User: The target is a DUF5655 domain-containing protein from Vibrio, possibly just one domain of it, and the binder is an antibody Fv.

Target sequence: MNTQSKTDFDEINAFLQSQHKETDESRSEVAFFEELTKQIQDKFGDQIRVYKENSMAGRWQEPLFTFSDGKRITVICERPNYIYQVSFIDDANDSRRLMLPVKPEYVDFDNKTATFYGRDNISEYVSDCISSILNK

Starting design: VH: QVQLTESGPGLVAPSQSLSITCTVSGFSLKYKPIHWVRQPPGKGLEWLVVILPDGSTYYNSALKSRLSISKDNSKSQVFLKMNSLQTDDTAMYYCAREQKGLYWGQGTTLTVSS VL: DIELTQSPATLSVTPGDSVSLSCRASQSIRRFLHWYQQKSHESPRLLIKYISTLVSGIPSRFSGSGSGTDFTLSINSVETEDFGMYFCQQGYDPEFTFGGGTKLEIK

Here is the predicted structure of the unmutated complex.
């Protein structure tokens, strides 16, 4: 009976599956954030500047859609392909969140962070926020 | 006034299929995931499936071959189908809205009996 | 799949006692841990989200703590309305799982 060899094989397979999953997630998030950035840049041109920061996981970059006064709309991925958050941030690092200018039904009581389940509605919401800020 | 209301057949013979509908109001399926969870009489909670706003899904892997979920955003309805029912599928079936945790409907009872 | 183990299975107390309910995860689930109360013949009710955030309308005698794999729901001075089942749930993996539950009953 070769119980130790089977256990080692199962552990190796689990590790390899984990590495493949993380690579696929990273590629998927990179593609999403690149497309989001392209859509916003195409719509607003030089009215905003886009900077990028490494995600908390360090495996992709997240955009900072930055206005001339240094304020920015940020999009972060909390869980790949599941949970994303949009915030409006003062120039002075991330310690100061501002009220979001568009108040959709998924913005909770504090009005400072919009939480999205999935990706489909993020570009439209970010676009609406940027438009609102630019047209004040 | 957020509401989730489950409706289903109540009693079904073994080997047949279950179809249960979750009708929601007070929020849009365009923005919130809907989960299905079941609870056999006197037992704990078993998560079944979620459908995300974009239509993507995650299934309980032990039941995946028998489950499907779909929705109709315009009707505010989510549909659960389960094939090859057996008596141990007898349970209360809940739908739940996800918003940083789960908010549950009242549930609908399914009894699978000859 | 991520297993959640709740203990004890049953906890018998007198109103006014303070109690703690344990939930342990088979791997780290970070902060994605929620607590539900289920009274007889009712649907589960969300009590605490993300380990320690009390849901609006839930009495302040409820609190949550823990991290990673070990989590605790605490009830300070149990009231008669608190008797029932308590479940933990992980949302770290999109395939959600629940603990087996702890029954809080009158001694």
């Amino acid at each position: 009976m070769n119980t130790q060899s089977k256990t080692d094989f199962d552990e190796i397979n689990a590790f390899l599956q984990s590495q493949h999953k993380e690579t696929d997630e990273s590629r998927s998030e990179v593609a999403f954030f690149e497309e989001l950035t392209k859509q916003i840049q195409d719509k607003f041109g030089d009215q905003i500047r886009v900077y990028k920061e490494n995600s908390m996981a360090g495996r992709w970059q997240e955009p900072l859609f930055t206005f001339s006064d240094g304020k920015r709309i940020t999009v972060i991925c909390e869980r790949p392909n599941y949970i994303y958050q949009v915030s409006f941030i003062d120039d002075a690092n991330d310690s100061r969140r501002l009220m979001l200018p568009v108040k959709p039904e998924y913005v909770d009581f504090d009005n400072k962070t919009a939480t999205f389940y999935g990706r489909d509605n993020i570009s439209e919401y970010v676009s609406d926020c940027i438009s609102s800020i630019l047209n004040k | 006034q957020v509401q989730l209301t489950e409706s289903g057949p109540g009693l079904v013979a073994p080997s047949q299929s279950l179809s249960i509908t979750c009708t929601v109001s007070g929020f849009s399926l365009k923005y919130k995931p809907i989960h299905w969870v079941r609870q056999p009489p006197g037992k704990g909670l078993e998560w079944l499936v979620v459908i995300l706003p974009d239509g993507s899904t995650y299934y309980n892997s032990a039941l995946k071959s028998r489950l499907s979920i779909s929705k109709d955003n315009s009707k505010s309805q989510v549909f659960l189908k389960m094939n090859s029912l057996q008596t141990d599928d007898t349970a209360m079936y809940y739908c739940a809205r996800e918003q940083k945790g789960l908010y549950w409907g009242q549930g609908t009872t399914l009894t699978v009996s000859s | 799949d991520i297993e959640l183990t709740q203990s004890p299975a049953t906890l018998s107390v007198t109103p006014g006692d303070s109690v703690s309910l344990s939930c342990r995860a088979s791997q780290s689930i970070r902060r994605f841990l929620h607590w539900y109360q289920q009274k007889s013949h009712e649907s589960p009710r969300l009590l605490i989200k993300y380990i320690s955030t009390l849901v609006s309308g839930i009495p302040s005698r409820f609190s949550g703590s823990g991290s990673g794999t070990d989590f605790t729901l605490s009830i300070n001075s149990v009231e008669t309305e608190d008797f029932g089942m308590y479940f933990c749930q992980q949302g770290y993996d999109p395939e959600f799982t629940f603990g087996g539950g702890t029954k809080l009953e009158i001694k």

How does it sit?

Advisor: All structures and binding effects here are computed, not measured. Numbering is sequential along each chain; binder residues carry HC (heavy chain) or LC (light chain), and the rest belong to the target.

HC L52, HC Y58, HC E98 and LC P94 surround Y82, while HC P33 and HC P53 rest on Y117. Both tyrosines lie in strands. HC Y31 meets loop residues E105 and Y106, and LC R31 forms a salt bridge with E78.

User: What does the first trial, HC S28→T with HC P53→D, do?

Advisor: The serine has no steady contact, and the proline lies against Y117. Computed binding goes down, so the start remains the baseline. HC T28 hydrogen-bonds to E105, but HC D53 only grazes Y117. Trading a nonpolar ring for a charge beside that tyrosine may cost more than the new bonds return.

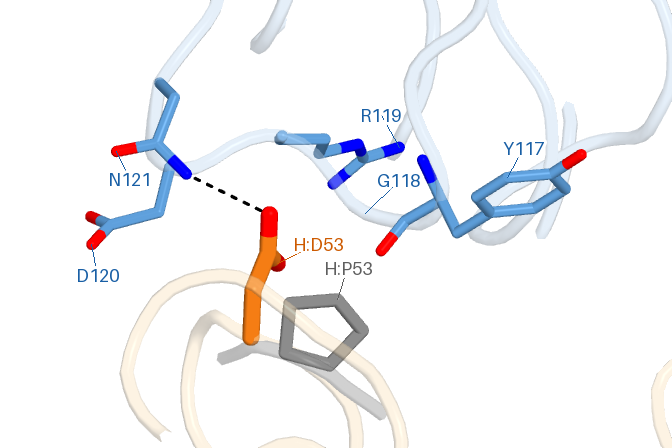
HC P53→D near Y117 and D120, with the old side chain gray, the new one orange and target residues blue. These views use one predicted model apiece and draw its polar contacts as dashes; the text goes by what most predictions agree on, which may be fewer bonds.

User: What about HC K32→W with HC H35→M?

Advisor: The lysine brushes E105 and Y106, and the histidine brushes Y82. The variant ranks far lower and is dropped. No reliable pose emerges, so crowding by tryptophan is only a guess.

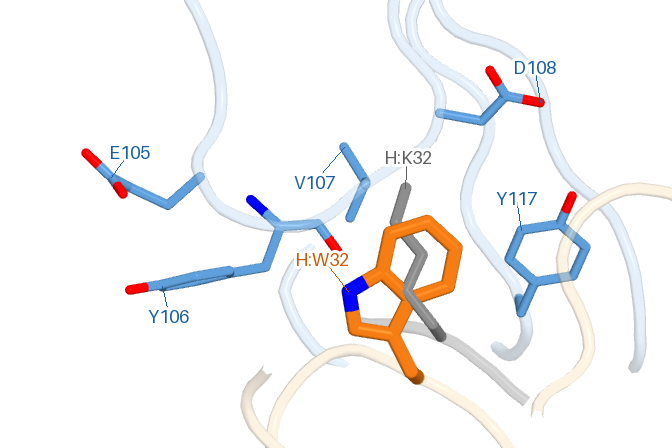
HC K32→W beside E105, Y106 and Y117.

User: Next come HC Y31→F, HC K32→R, HC L52→I and LC T53→N.

Advisor: The tyrosine contacts E105, Y106 and N121, the lysine skims the loop, the leucine meets Y82, and the threonine has no steady partner. This is a better predicted binder and becomes the baseline. HC R32 hydrogen-bonds to the Y106 backbone and lies against Y106 and Y117, while the other three positions keep their roles. Arginine's long reach and flat, hydrogen-bonding tip plausibly help, though no mutation is isolated.

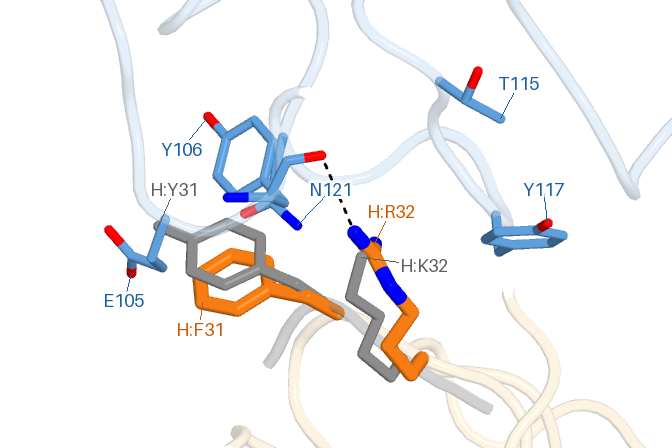
HC Y31→F and HC K32→R near E105, Y106, Y117 and N121.

User: How do HC P33→I and LC Y92→F fare?

Advisor: The proline sits on Y117, and the tyrosine's backbone hydrogen-bonds to R79. The pair is predicted to be very harmful and is discarded. The pose is too uncertain to interpret, though proline's rigidity may help shape the first HC binding loop.

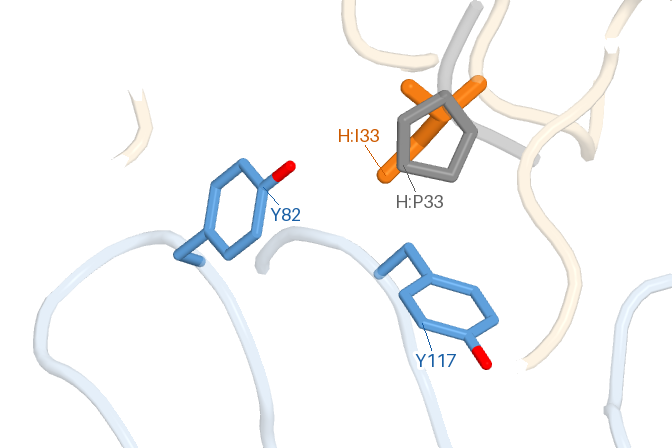
HC P33→I beside Y82 and Y117.

User: And HC I52→Y with LC R30→W?

Advisor: The isoleucine nestles against Y82, while the arginine only grazes E78. Computed binding falls sharply, leaving the baseline unchanged. There is no dependable pose; either large ring might be hard to accommodate.

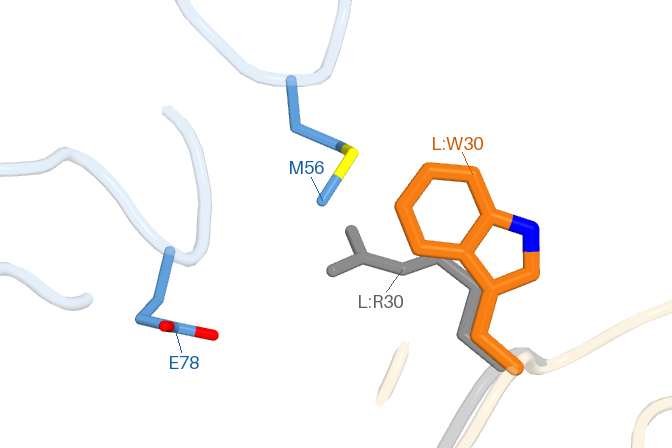
LC R30→W near M56 and E78, overlaid on the earlier design's pose.

User: What happens with HC K100→L and LC F96→V?

Advisor: In the baseline, this lysine forms a salt bridge with D108 and hydrogen bonds with T115 and, through its backbone, Y117. The phenylalanine brushes Y82. The modelled interaction gets stronger, and both mutations carry forward. HC L100 keeps the backbone bond and contacts D108 and F109, LC Y50 also reaches F109, and LC V96 has no steady contact. Nonpolar packing around F109 may outweigh the lost salt bridge, since exposed charge pairs compete with water.

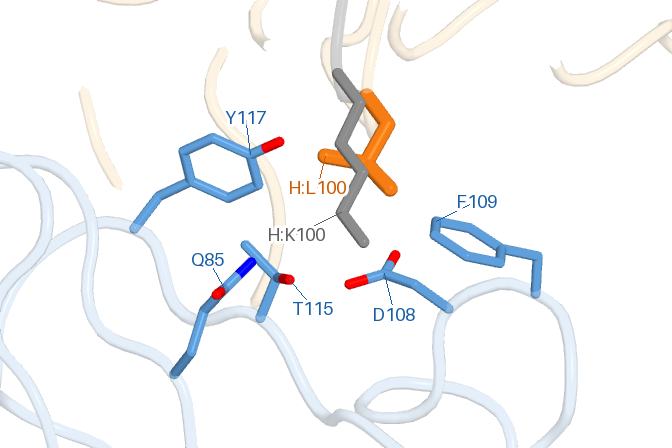
HC K100→L among D108, F109, T115 and Y117.

User: Suppose the trial is HC Q99→L with LC D93→K?

Advisor: The glutamine lightly touches V107, D108 and Y117, and the aspartate pairs with R79. This ranks lower and is set aside. HC L99 rests on D108, but LC K93 has no steady partner. Replacing a salt bridge with a like charge near R79 is a likely cost.

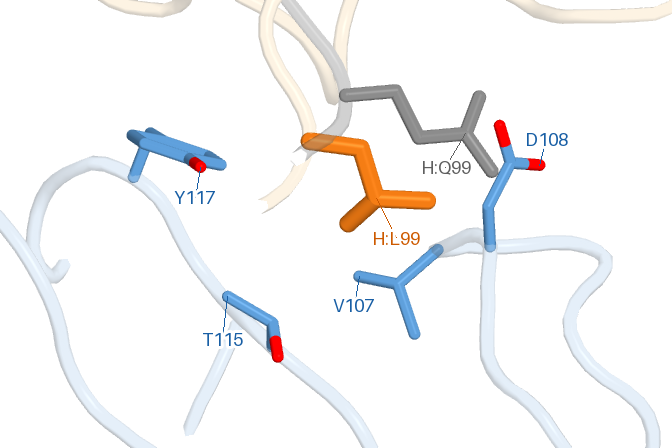
HC Q99→L near V107, D108 and Y117.

User: What of HC F31→Q, HC P33→V, HC I52→Y and HC L100→N together?

Advisor: In order, the old residues contact E105, Y106 and N121; Y117; Y82; and D108, F109 and Y117. The result is a much poorer predicted binder, so the baseline stays. No trustworthy pose remains. Disturbing so much nonpolar packing at once could explain it, but blame cannot be divided.

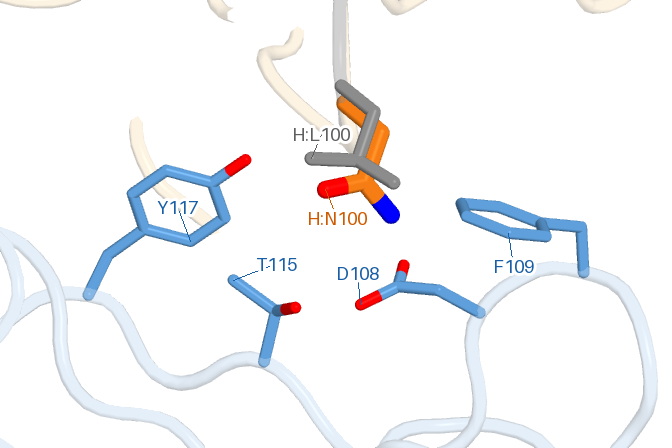
HC L100→N near D108, F109 and Y117, overlaid on the earlier design's pose.

User: How about HC I52→V, HC E98→D, HC Q99→T and LC D93→K?

Advisor: The isoleucine meets Y82, and the glutamate hydrogen-bonds to Y82 while resting on Y117. The glutamine skims V107, D108 and Y117, and the aspartate pairs with R79. The modelled interaction gets far weaker, and none is kept. The pose is uncertain, but shorter side chains may fall short of Y82, and the acidic partner for R79 is again removed.

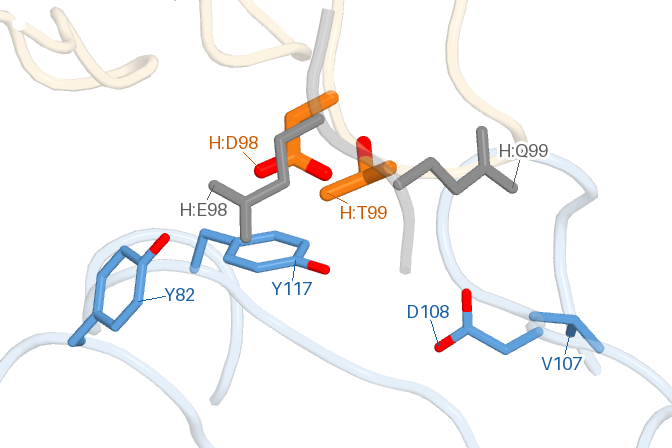
HC E98→D and HC Q99→T near Y82, V107 and Y117, overlaid on the earlier design's pose.

User: Where do HC Q99→E and LC F32→I lead?

Advisor: The glutamine makes those same light contacts, and the phenylalanine lies against E78 and I83. Computed binding goes up, giving a new baseline. HC E99 settles on V107, LC I32 retains the E78 contact, and HC R32 now hydrogen-bonds to the backbones of P104 and Y106. A closer fit to that loop may be the gain, though either mutation could bring it about.

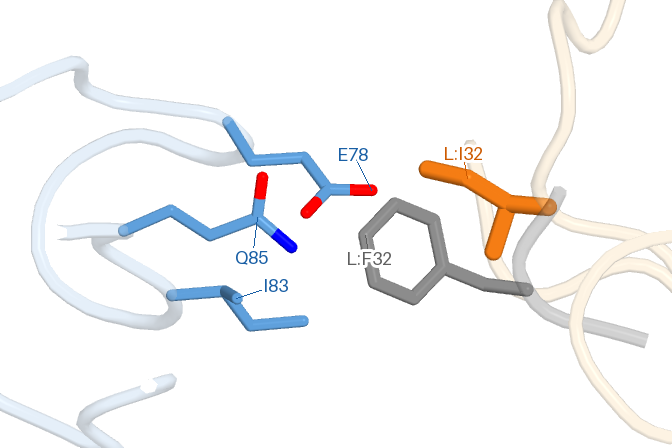
LC F32→I beside E78, I83 and Q85.

User: And HC P33→Y with LC Y92→E?

Advisor: The proline now touches both Y82 and Y117, and the tyrosine's backbone still bonds to R79. This variant ranks far lower and is rejected, with no convincing pose. Isoleucine, valine and tyrosine at HC 33 all accompany steep predicted losses, suggesting a need for proline, although each comes with other mutations.

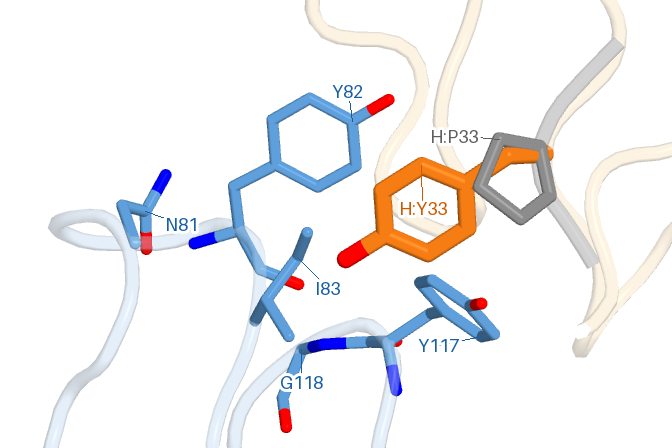
HC P33→Y near Y82 and Y117, overlaid on the earlier design's pose.

User: What follows from HC H35→I with LC Y50→K?

Advisor: The histidine grazes Y82; the tyrosine hydrogen-bonds to E78 and presses against E78 and F109. The pair is predicted to be very harmful, and the baseline holds. HC I35 still grazes Y82, but LC K50 merely brushes Q85 and T113, and LC R31 loses a hydrogen bond to Q85. Lysine seems unable to replace a ring that offers both packing and a hydroxyl.

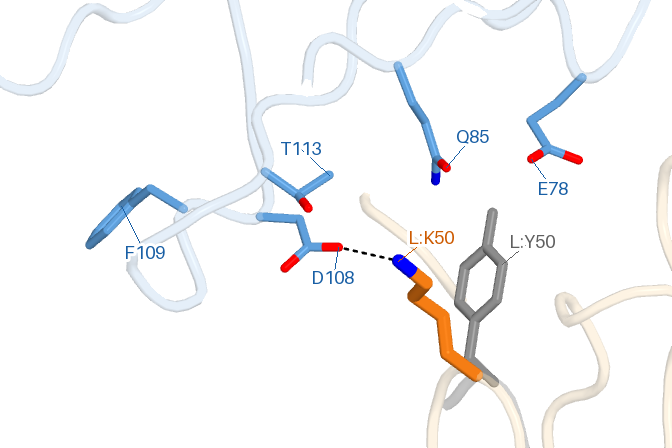
LC Y50→K near E78, Q85, F109 and T113.

User: How does HC F31→S with HC P53→A compare?

Advisor: The phenylalanine covers P104 and E105, and the proline rests on Y117. Computed binding drops steeply, so neither carries forward. Both replacements only skim Y117, and LC I32 and LC Y50 each lose a contact with E78. The small side chains probably leave too little surface to seat the antibody.

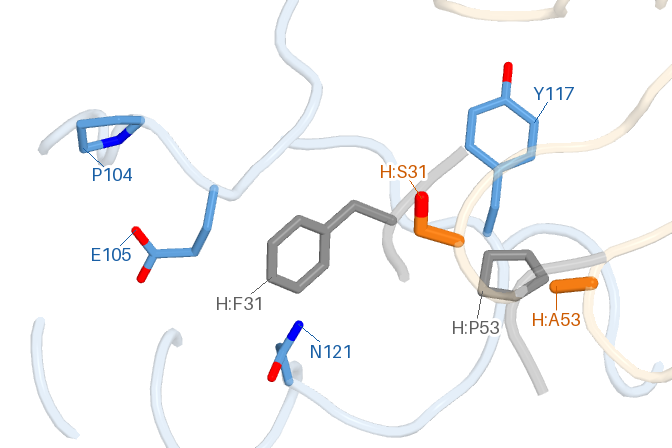
HC F31→S and HC P53→A near P104, E105 and Y117.

User: What if two positions revert, HC F31→Y and HC E99→Q?

Advisor: The phenylalanine contacts P104 and E105, and the glutamate V107. The reversion is a poorer predicted binder and is not adopted. HC Y31 keeps only E105, HC Q99 leaves V107, and HC R32 loses both bonds to the loop's backbone. This supports the value of the loop fit without separating the two mutations.

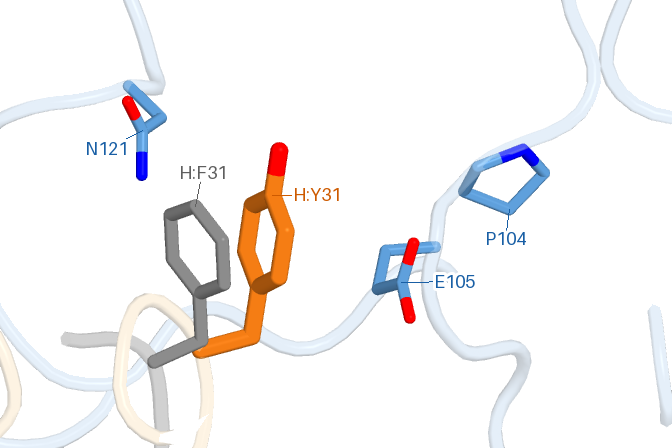
HC F31→Y beside P104, E105 and N121.

User: And HC R32→M, HC H35→W, HC V50→E and HC Y58→V?

Advisor: The arginine bonds to the P104 and Y106 backbones and lies against V107 and Y117. The other three lightly touch Y82, with the tyrosine also brushing P80. The modelled interaction gets much weaker, and the baseline stands. No reliable pose is available, but methionine cannot supply arginine's hydrogen bonds, and the other mutations may disturb the fit around Y82.

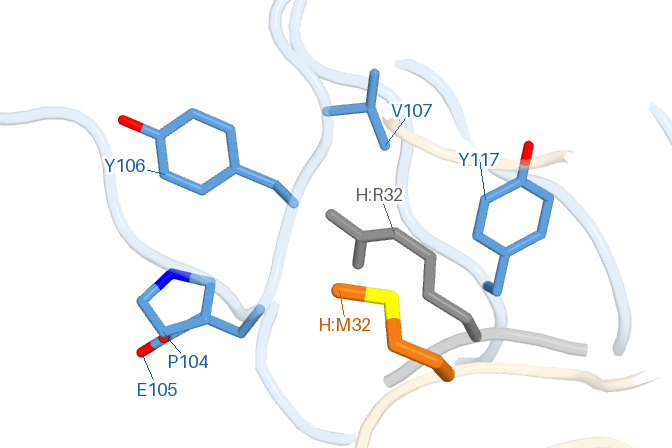
HC R32→M near P104, Y106, V107 and Y117, overlaid on the earlier design's pose.

User: Which design ranks highest overall?

Advisor: The baseline set by HC Q99→E and LC F32→I is a far better predicted binder than the start, with a confidently modelled interface. It also carries HC Y31→F, HC K32→R, HC L52→I, HC K100→L, LC T53→N and LC F96→V.

Final design: VH: QVQLTESGPGLVAPSQSLSITCTVSGFSLKFRPIHWVRQPPGKGLEWLVVIIPDGSTYYNSALKSRLSISKDNSKSQVFLKMNSLQTDDTAMYYCAREELGLYWGQGTTLTVSS VL: DIELTQSPATLSVTPGDSVSLSCRASQSIRRILHWYQQKSHESPRLLIKYISNLVSGIPSRFSGSGSGTDFTLSINSVETEDFGMYFCQQGYDPEVTFGGGTKLEIK

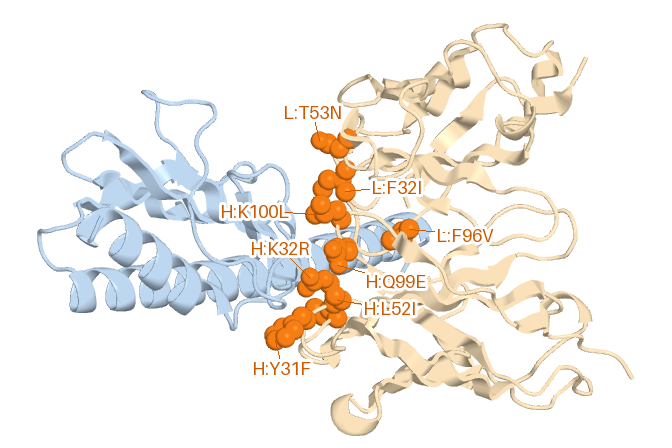
The final complex, with the target pale blue, the binder pale orange and side chains that differ from the start as orange spheres.

User: What does this target want from a binder?

Advisor: The predictions favor compact nonpolar side chains against Y82 and Y117, namely HC P33, HC I52 and HC P53, with HC E98 hydrogen-bonding to Y82. Along the P104 to F109 loop, they favor phenylalanine at HC 31, arginine at HC 32 to bond to the backbone, glutamate at HC 99 and leucine at HC 100. LC Y50 spans E78 and F109, with LC I32 also against E78.

Since mutations always come in groups, single-position preferences remain inferences. The predictions argue against replacing either proline, shrinking HC 31, adding bulky rings at HC 32 or HC 52, giving up the LC Y50 ring, or putting a positive charge at LC 93 near R79.